# Designing an antibody Fv against ferrous iron transport protein A

This site on ferrous iron transport protein A from Chloroflexota mixes arginines and an aspartate with exposed methionine, valine and proline. A binder has to cover the nonpolar surface while finding partners for any charges it takes out of water.

Target sequence: MQQVVPREVADGSEQPQQSLTDLRPGACGRVTHIAAACQGSERRRLMDLGIVPGTLITVEMRSPAGNPTAYRVRGALIALRQEQARFVGVVALQEGAYNE

Starting Fv: VH: DVQLQESGPSLVKPSQTLSLTCSVTGDSISSNLWSWIRKFPGNRLEYMGYVYSGGRTEYNPSLKSRISITRDTSKNQYYLDLNSVTTEDTATYYCANEDLDYWGQGTLVTVSA VL: DIVLTQSPATLSVTPGNSVSLSCRASQSIYILLHWYQQKSHESPRLLIKYASKSESGIPSRFSGSGSGTDFTLSINSVETEDFGMYFCQQSLTIPWTFGGGTKLEIK

Predicted complex (target, then binder):
């Protein structure tokens, strides 16, 4: 499944804007969209978790393999695997919040 | 292609509830986010809110006490109810999809005694 | 609420000339700025997403630039069908907000 994610530079820093998987632990991002490639029950499941445009998500912790990762969404701790989290477009709210 | 069509009354009296329907074809409303926007005389656009999975909503705080957005997935329709209207609610009302790249044609609602 | 200030309010141009429309945000919205065209008796039409990404079917004479607080919509060699209203919109925070618009009219 191919993910379509905006690759635009965030916040004048010239760093690429990426999906939720591109945020480093402890970083905070705001959801911009769910990728068009994510449709049907998969998309609905993300929305059921409160992952919709405008939602704030914090990366709480990452497993040793980086998959799954725990995110805080609307006060709840949610585990997402990379194949789910890649569909979630974000903009980082802090300088240097993306994995480099 | 997604198509959206607003329907409802064009005239509403002050203090009444403004109720509109958006009929959606070409996509299911159950897995996406669906918006209401209005345009006042003088070309000012205001985002009103959206409804999404489970009937959950996010509203413009300026409307929070008066607005309700609901949906009926079996009819592929979603709805706007705006309570206690005044003449300041006279506007063209649009429904639109998540990315705001598909809009209905708009329906003018006049609030007048 | 994030305020978007568009300038100028009205822009008169002779077809064939190029113009730039400005949108300034009251705080950084990163690249979460989108541009719409609205002609008389029509619904808004999305032209540009994420400051600079052109929508499918939009003529190449339209382009967007900017990030942070200052954004520009450029129209190279304006054509007669381009006259109408142009709005910017931010999608960083709820409520999403629109600018007051720029009217592009024939000189």
């Amino acid at each position: 499944m191919q993910q379509v994610v905006p690759r635009e530079v965030a916040d004048g820093s010239e760093q690429p804007q990426q999906s939720l998987t591109d945020l480093r632990p402890g970083a905070c991002g705001r959801v911009t969209h769910i990728a068009a490639a994510c449709q049907g029950s998969e998309r609905r499941r993300l929305m059921d978790l409160g992952i919709v445009p405008g939602t704030l998500i914090t990366v709480e912790m990452r497993s040793p393999a980086g998959n799954p990762t725990a995110y805080r969404v609307r006060g709840a701790l949610i585990a997402l695997r990379q194949e789910q989290a890649r569909f979630v477009g974000v903009v980082a709210l802090q300088e240097g919040a993306y994995n480099e | 292609d997604v198509q959206l069509q607003e329907s409802g009354p064009s005239l509403v009296k002050p203090s009444q509830t403004l109720s509109l329907t958006c009929s959606v074809t070409g996509d299911s409303i159950s897995s996406n986010l669906w918006s209401w926007i209005r345009k006042f005389p003088g070309n000012r656009l205001e985002y009103m809110g959206y409804v999404y999975s489970g009937g959950r909503t996010e509203y413009n705080p300026s409307l929070k006490s008066r607005i309700s957005i609901t949906r009926d997935t079996s009819k592929n329709q979603y709805y706007l109810d705006l309570n206690s209207v005044t003449t300041e609610d006279t506007a063209t009302y649009y429904c639109a999809n998540e990315d705001l790249d598909y809009w209905g044609q708009g329906t003018l609602v006049t609030v007048s005694a | 609420d994030i305020v978007l200030t568009q300038s100028p309010a009205t822009l008169s141009v002779t077809p064939g000339n190029s113009v730039s429309l400005s949108c300034r945000a009251s705080q950084s919205i990163y690249i979460l700025l989108h541009w719409y065209q609205q002609k008389s008796h029509e619904s808004p039409r999305l032209l540009i997403k994420y400051a600079s990404k052109s929508e499918s079917g939009i003529p190449s004479r339209f382009s967007g630039s900017g990030s942070g607080t200052d954004f520009t919509l450029s129209i190279n060699s304006v054509e007669t069908e381009d006259f109408g209203m142009y709005f910017c919109q931010q999608s960083l925070t709820i409520p999403w907000t629109f600018g007051g618009g720029t009217k592009l009219e024939i000189k």

All structures and outcomes here are computed predictions, with no binding measurements behind them. Binder residues are marked HC (heavy chain) or LC (light chain), and all others belong to the target. Numbering is sequential along each chain.

In the starting model, the HC loops meet the target's helix at Arg43, Arg44, Met47 and Asp48, along with loop residues Val52, Pro53 and Arg74. The LC lies mainly over strand residues Arg30, Thr32, His33 and Val91. Each step is made from, and compared with, the best design so far.

## 1. HC Ser30, HC Tyr52 and LC Thr93

Swapping HC serine 30 to alanine, HC tyrosine 52 to aspartate and LC threonine 93 to glutamine makes predicted binding much weaker. Originally HC Ser30 grazes Arg44, HC Tyr52 covers Met47 and Val52, and LC Thr93 rests on Arg30. The variant cannot be placed reliably and is dropped. A carboxylate facing nonpolar side chains is a plausible cause, but no swap is isolated.

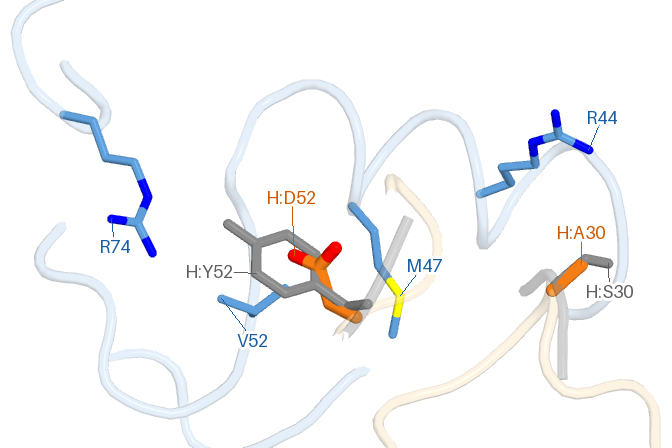
HC tyrosine 52 to aspartate and serine 30 to alanine, overlaid on the earlier pose near Arg44, Met47 and Val52, with old side chains gray, new ones orange and target residues blue. Here and below, any dashes link polar atoms that lie close in one sampled model; only those that persist from model to model count as bonds in the text.

## 2. HC Ser31

Changing HC serine 31 to threonine leaves computed binding about level. Both residues lie against Arg44 from CDR-H1, although the pose shifts. The extra methyl group seems to add little, and serine stays.

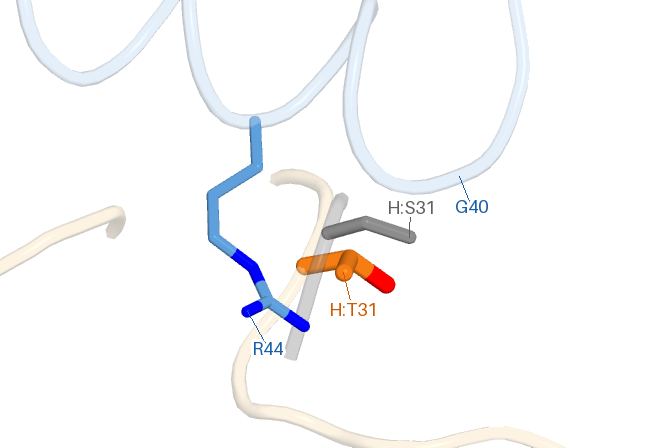
HC serine 31 to threonine, beside target Gly40 and Arg44.

## 3. HC Ser53

The swap of HC serine 53 to tyrosine is strongly disfavored by the calculation. This CDR-H2 serine tucks against Met47 and hydrogen-bonds to Asp48. With tyrosine, no dependable complex emerges, suggesting too little room for a ring beside the helix. The swap is discarded.

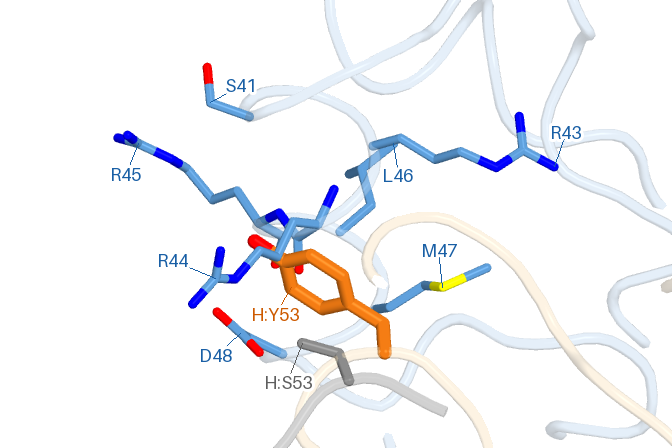
HC serine 53 to tyrosine, overlaid on the earlier pose near target Arg44, Met47 and Asp48.

## 4. HC Tyr52, HC Ser53 and LC Tyr50

Together, HC tyrosine 52 to histidine, HC serine 53 to glutamate and LC tyrosine 50 to alanine are predicted to be very damaging. The original HC pair engages Met47, Asp48 and Val52, while LC Tyr50 touches Pro6 and hydrogen-bonds to His33. The variant's placement is uncertain. Glutamate may repel Asp48, though losing either tyrosine could also matter. None is kept.

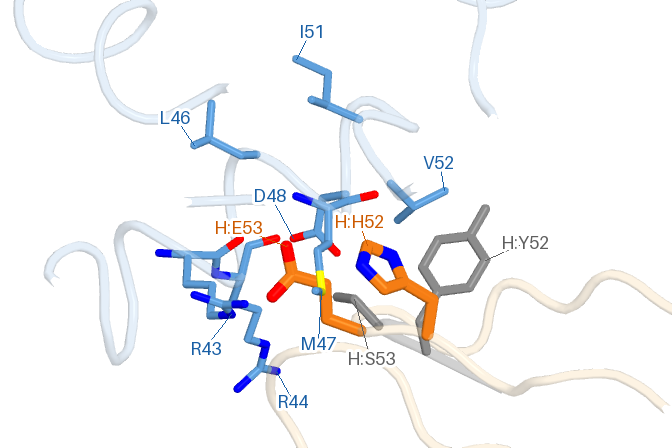
HC tyrosine 52 to histidine and serine 53 to glutamate, overlaid on the earlier pose near target Met47, Asp48 and Val52.

## 5. HC Ser30, HC Arg56 and LC Tyr30

Combining HC serine 30 to glutamine, HC arginine 56 to tyrosine and LC tyrosine 30 to histidine is predicted to be tolerated, without gain. In a shifted pose, HC Gln30 skims Arg44 and LC His30 rests on Val91, as their predecessors do. HC Tyr56 only brushes Asp48, giving up arginine's hydrogen bond to its backbone. The effects may be small or may cancel, and the starting design stands.

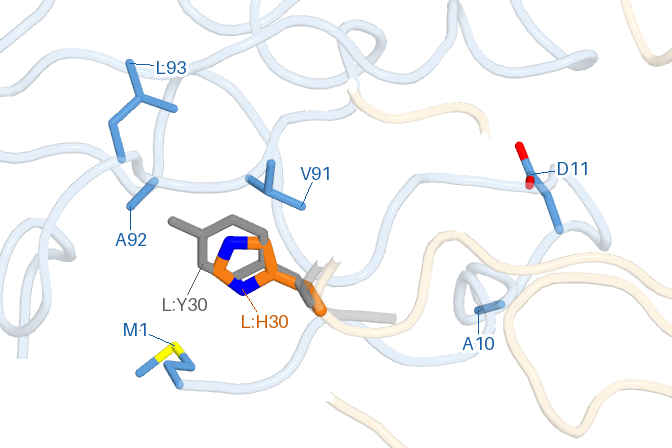
LC tyrosine 30 to histidine, near target Val91, Ala92 and Leu93.

## 6. LC Leu92

Computed binding goes down sharply on changing LC leucine 92 to aspartate. The CDR-L3 leucine lies along Arg30, whereas the variant has no trustworthy pose and is set aside. An acid might look like a natural partner for arginine, but this position appears to need nonpolar bulk.

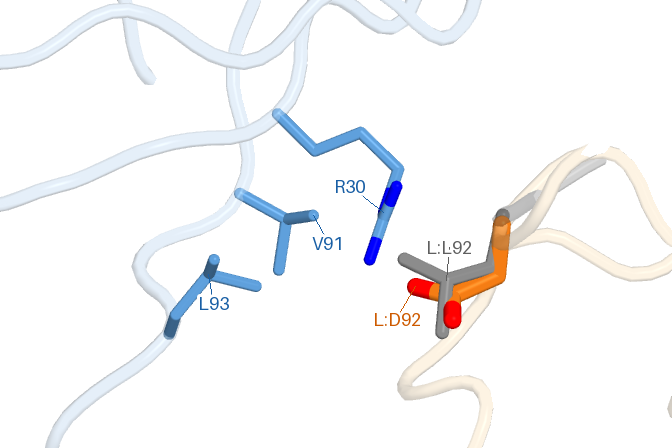
LC leucine 92 to aspartate, with target Arg30, Val91 and Leu93.

## 7. LC Leu92

With LC leucine 92 to phenylalanine, predicted binding is stronger. The new residue keeps the packing against Arg30, reaches Leu93 and hydrogen-bonds to Arg30 through its own backbone. A broader nonpolar face probably suits this patch, consistent with the aspartate result.

The pose also moves. HC Arg56 settles against Asp48, LC Tyr50 meets Thr32, and LC Tyr30 bonds to the Gln94 backbone. Lost are the hydrogen bond from HC Tyr50 to the Pro53 backbone and the contacts of LC Leu32 with Val91 and LC Thr93 with Arg30. This becomes the best design so far.

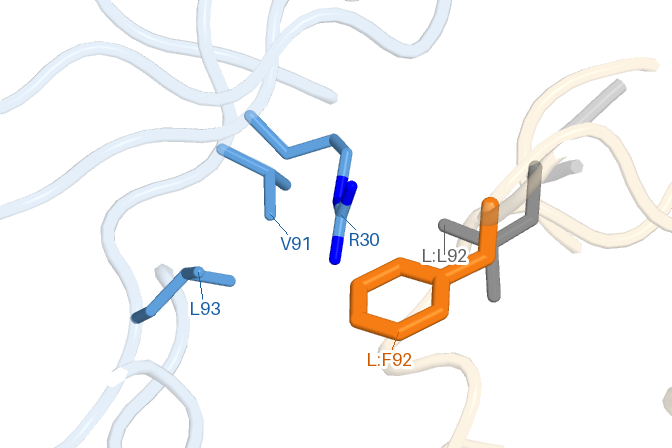
LC leucine 92 to phenylalanine, with target Arg30, Val91 and Leu93.

## 8. HC Ser31, LC Ile29 and LC Trp96

The set of HC serine 31 to aspartate, LC isoleucine 29 to valine and LC tryptophan 96 to phenylalanine is favored by the calculation. HC Asp31 turns a hydrogen bond with Arg44 into a salt bridge and retains its backbone bond to Arg43. It also touches Gly40 and hydrogen-bonds to that residue's backbone. Neither residue at LC 29 holds a target contact, and both rings at LC 96 sit on Pro53.

Charge pairing is the most visible explanation, but its share cannot be separated from the other swaps. All three are carried forward.

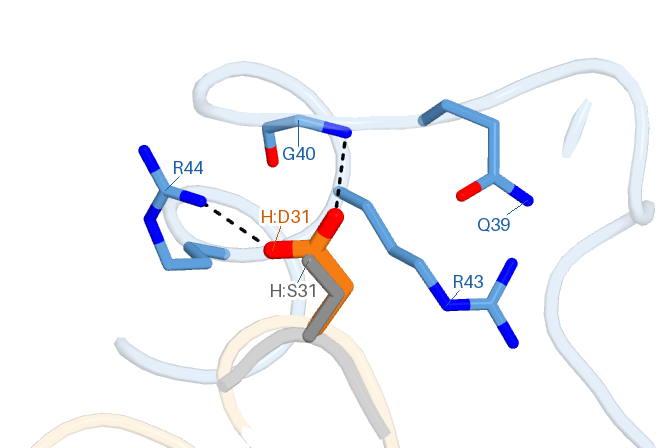
HC serine 31 to aspartate, with target Gly40, Arg43 and Arg44.

## 9. HC Ser53

Changing HC serine 53 to lysine gives a design far inferior by the score. Serine now fits against Arg44 and Met47 while bonding to Asp48, and the lysine variant finds no reliable placement. Lysine could in principle pair with Asp48, but its length, and perhaps its charge near Arg44, probably outweigh that. Serine remains.

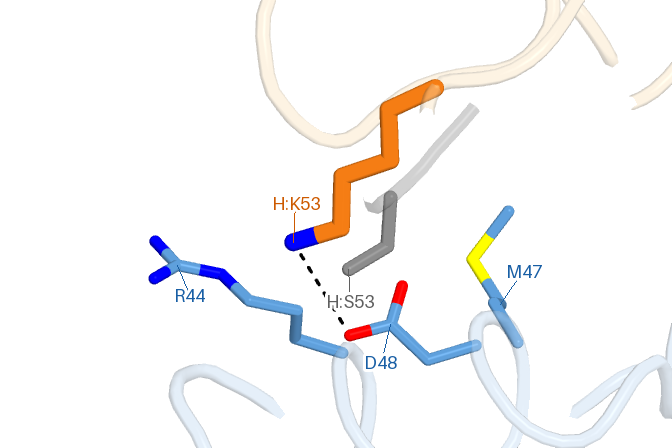
HC serine 53 to lysine, with target Arg44, Met47 and Asp48.

## 10. HC Asn32, HC Ser53 and LC Tyr30

With HC asparagine 32 to serine, HC serine 53 to lysine and LC tyrosine 30 to phenylalanine, predicted binding is much weaker. The old residues hydrogen-bond to Arg43, Asp48 and the Gln94 backbone, respectively, and the new contacts are too uncertain to read. Lysine alone does comparable harm in step 9, so this says little about the other swaps. All are dropped.

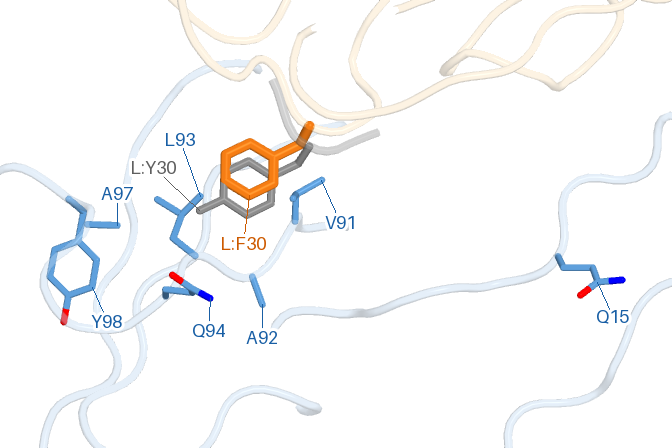
LC tyrosine 30 to phenylalanine, near target Val91, Leu93 and Gln94.

## 11. LC Ile31

Swapping LC isoleucine 31 to lysine is about neutral by the score. Isoleucine touches Pro16 and Val91 from CDR-L1, while lysine has no lasting partner. LC Phe92 picks up Val91, perhaps compensating, and LC Tyr30 loses its bond to Gln94. Isoleucine is retained.

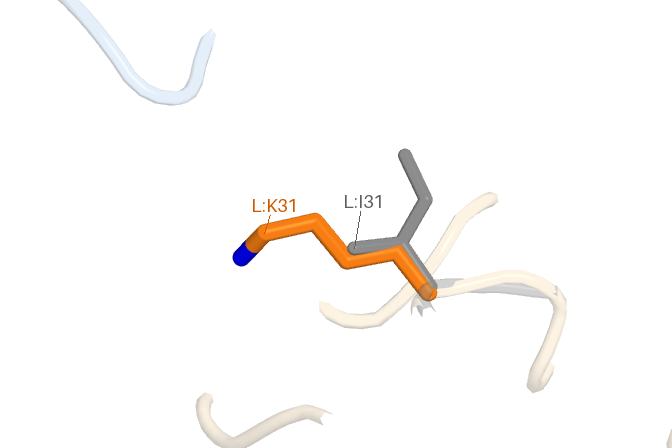
LC isoleucine 31 to lysine, with the old binder overlaid on the new pose and no target residue near enough to draw.

## 12. LC Ser91

The swap of LC serine 91 to phenylalanine is disfavored by the calculation. Serine just reaches Gly54, and the ring only grazes Thr32. These faint contacts do not explain the loss, though the added bulk might crowd neighboring binder loops. The swap is not adopted.

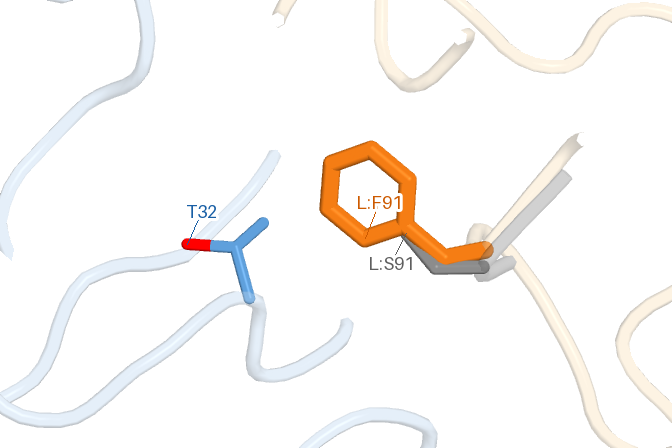
LC serine 91 to phenylalanine, beside target Thr32.

## 13. LC Tyr30

On its own, LC tyrosine 30 to histidine is predicted to be tolerated. Tyrosine leans on Leu93 and bonds to the Gln94 backbone, whereas histidine merely skims Val91, Ala92 and Leu93. As in step 11, that hydrogen bond appears dispensable. With nothing gained, tyrosine stays.

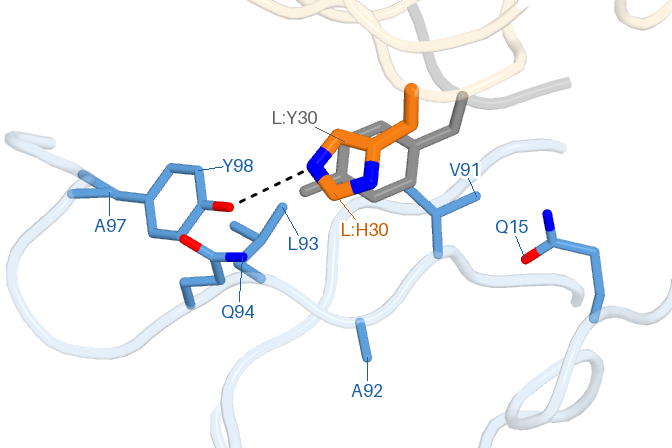
LC tyrosine 30 to histidine, near target Val91, Ala92, Leu93 and Gln94.

## 14. LC Phe96

After the swap of LC phenylalanine 96 to isoleucine, computed binding goes down. The CDR-L3 ring rests on Pro53, but isoleucine keeps no consistent hold on the target. Aromatic faces often pair well with proline, which may be why both tryptophan and phenylalanine make this contact. Phenylalanine is kept.

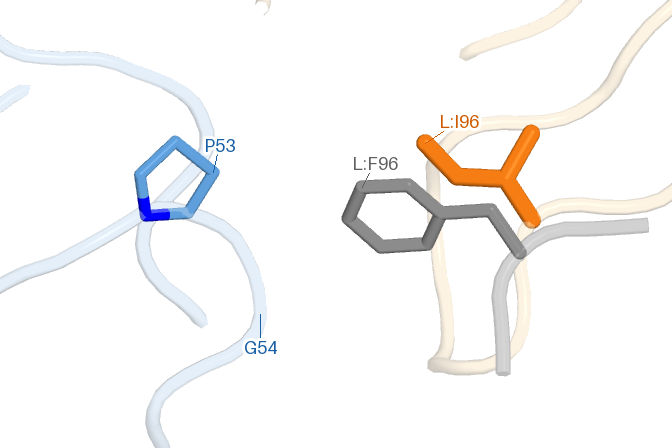
LC phenylalanine 96 to isoleucine, with target Pro53 and Gly54.

## 15. HC Tyr52, LC Tyr50 and LC Ser91

Combining HC tyrosine 52 to phenylalanine, LC tyrosine 50 to histidine and LC serine 91 to tyrosine is predicted to be highly damaging. HC Phe52 keeps Val52 but loses Met47. LC His50 trades packing on Gln17 and Thr32 for a hydrogen bond to Gln17 and contact with His33. LC Tyr91 reaches Pro53, where serine only brushes Gly54.

As the pose shifts, HC Leu33 leaves Pro53, HC Asp31 loses its backbone bond to Arg43, and HC Arg56 exchanges its Asp48 salt bridge for a bond to that residue's backbone. Bulk at LC 91 may contribute, given step 12, but the cause is unresolved. None is retained.

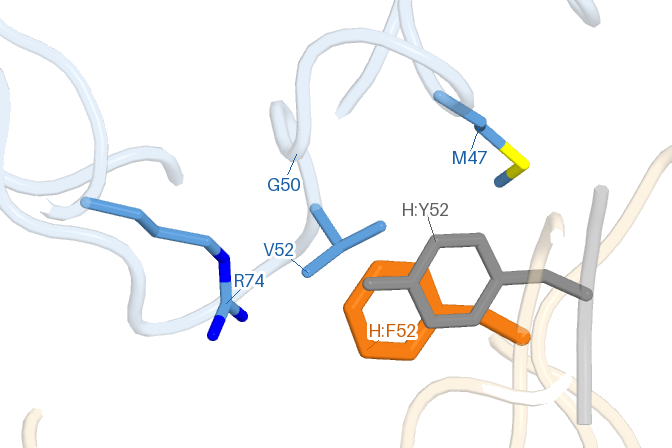
HC tyrosine 52 to phenylalanine, with target Met47, Val52 and Arg74.

## 16. HC Arg56

Alone, HC arginine 56 to tyrosine is inferior by the score. Arginine lies against Asp48 in a salt bridge, while tyrosine hardly reaches it and the pose moves. Losing the charge pair is the likely cost. The same swap may pass in step 5 because arginine there bonds only to the backbone, or because the accompanying swaps offset it. Arginine stays.

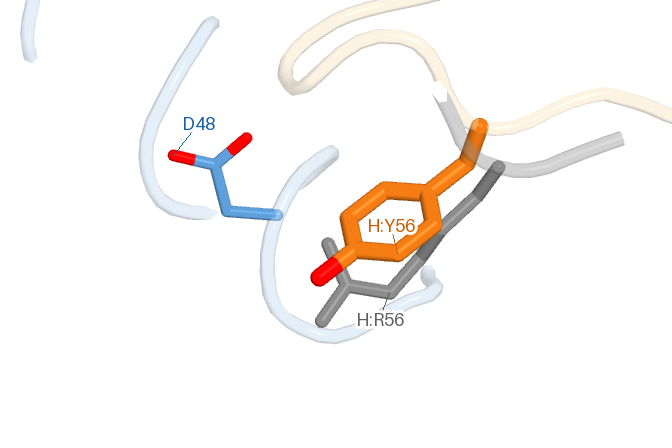
HC arginine 56 to tyrosine, beside target Asp48.

## 17. LC Ile31

Changing LC isoleucine 31 to leucine leaves predicted binding essentially unchanged. Contacts with Pro16 and Val91 disappear, but in the shifted pose LC Phe92 meets Val91 and LC Ile94 meets Gly54. Like the lysine result, this suggests a permissive position. The swap is not carried forward.

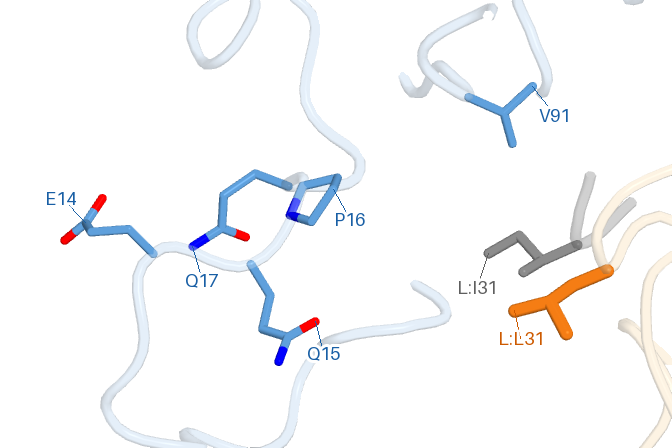
LC isoleucine 31 to leucine, near target Gln15, Pro16, Gln17 and Val91.

## 18. LC Leu32

The swap of LC leucine 32 to valine is predicted to be advantageous. Both CDR-L1 residues sit against Thr32 and Val91, and the visible difference is that LC Phe92 gains contact with Val91. The shorter side chain may let the surfaces fit more closely. That new contact also appears without benefit in steps 11 and 17, so it is at most a partial explanation. Valine is kept.

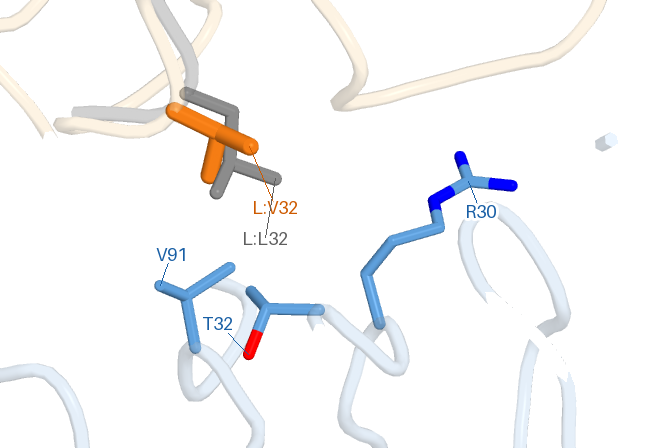
LC leucine 32 to valine, with target Arg30, Thr32 and Val91.

## The resulting design

The best design overall comes from step 18, and its predicted binding is much stronger than that of the start, with a confidently modelled interface. It carries HC Asp31 together with LC Val29, LC Val32, LC Phe92 and LC Phe96.

Final Fv: VH: DVQLQESGPSLVKPSQTLSLTCSVTGDSISDNLWSWIRKFPGNRLEYMGYVYSGGRTEYNPSLKSRISITRDTSKNQYYLDLNSVTTEDTATYYCANEDLDYWGQGTLVTVSA VL: DIVLTQSPATLSVTPGNSVSLSCRASQSVYIVLHWYQQKSHESPRLLIKYASKSESGIPSRFSGSGSGTDFTLSINSVETEDFGMYFCQQSFTIPFTFGGGTKLEIK

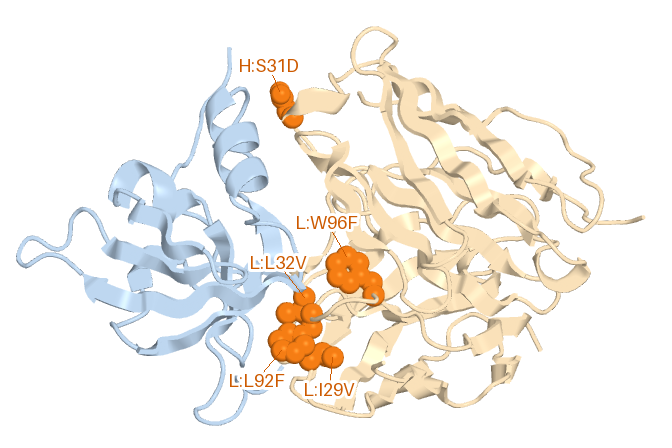
The whole final complex, with the target pale blue, the binder pale orange and side chains that differ from the start as orange spheres.

## What this target wants from a binder

On the HC side, the predictions favor complementary charges: HC Asp31 with Arg44, HC Arg56 with Asp48, HC Glu98 with Arg43 and HC Glu58 with Arg74. Only the HC Arg56 pair is probed by a single swap, and the glutamates are never varied. A small polar serine suits HC 53, beside Met47 and Asp48. HC Tyr52 covers Met47 and Val52, and every variant replacing it fares much worse, though always alongside other swaps.

On the LC side, the predictions favor well-fitted nonpolar groups: phenylalanine at LC 92 across Arg30, Val91 and Leu93, a compact valine at LC 32, and an aromatic ring at LC 96 against Pro53. The untested HC Leu33 and HC Tyr50 also engage that proline. LC 30 and LC 31 appear more forgiving.

The calculations argue against large or charged side chains at HC 53, aromatic bulk at LC 91 and aspartate at LC 92. An opposite charge nearby is not enough to justify a charged swap where the position seems to depend on small size or nonpolar packing.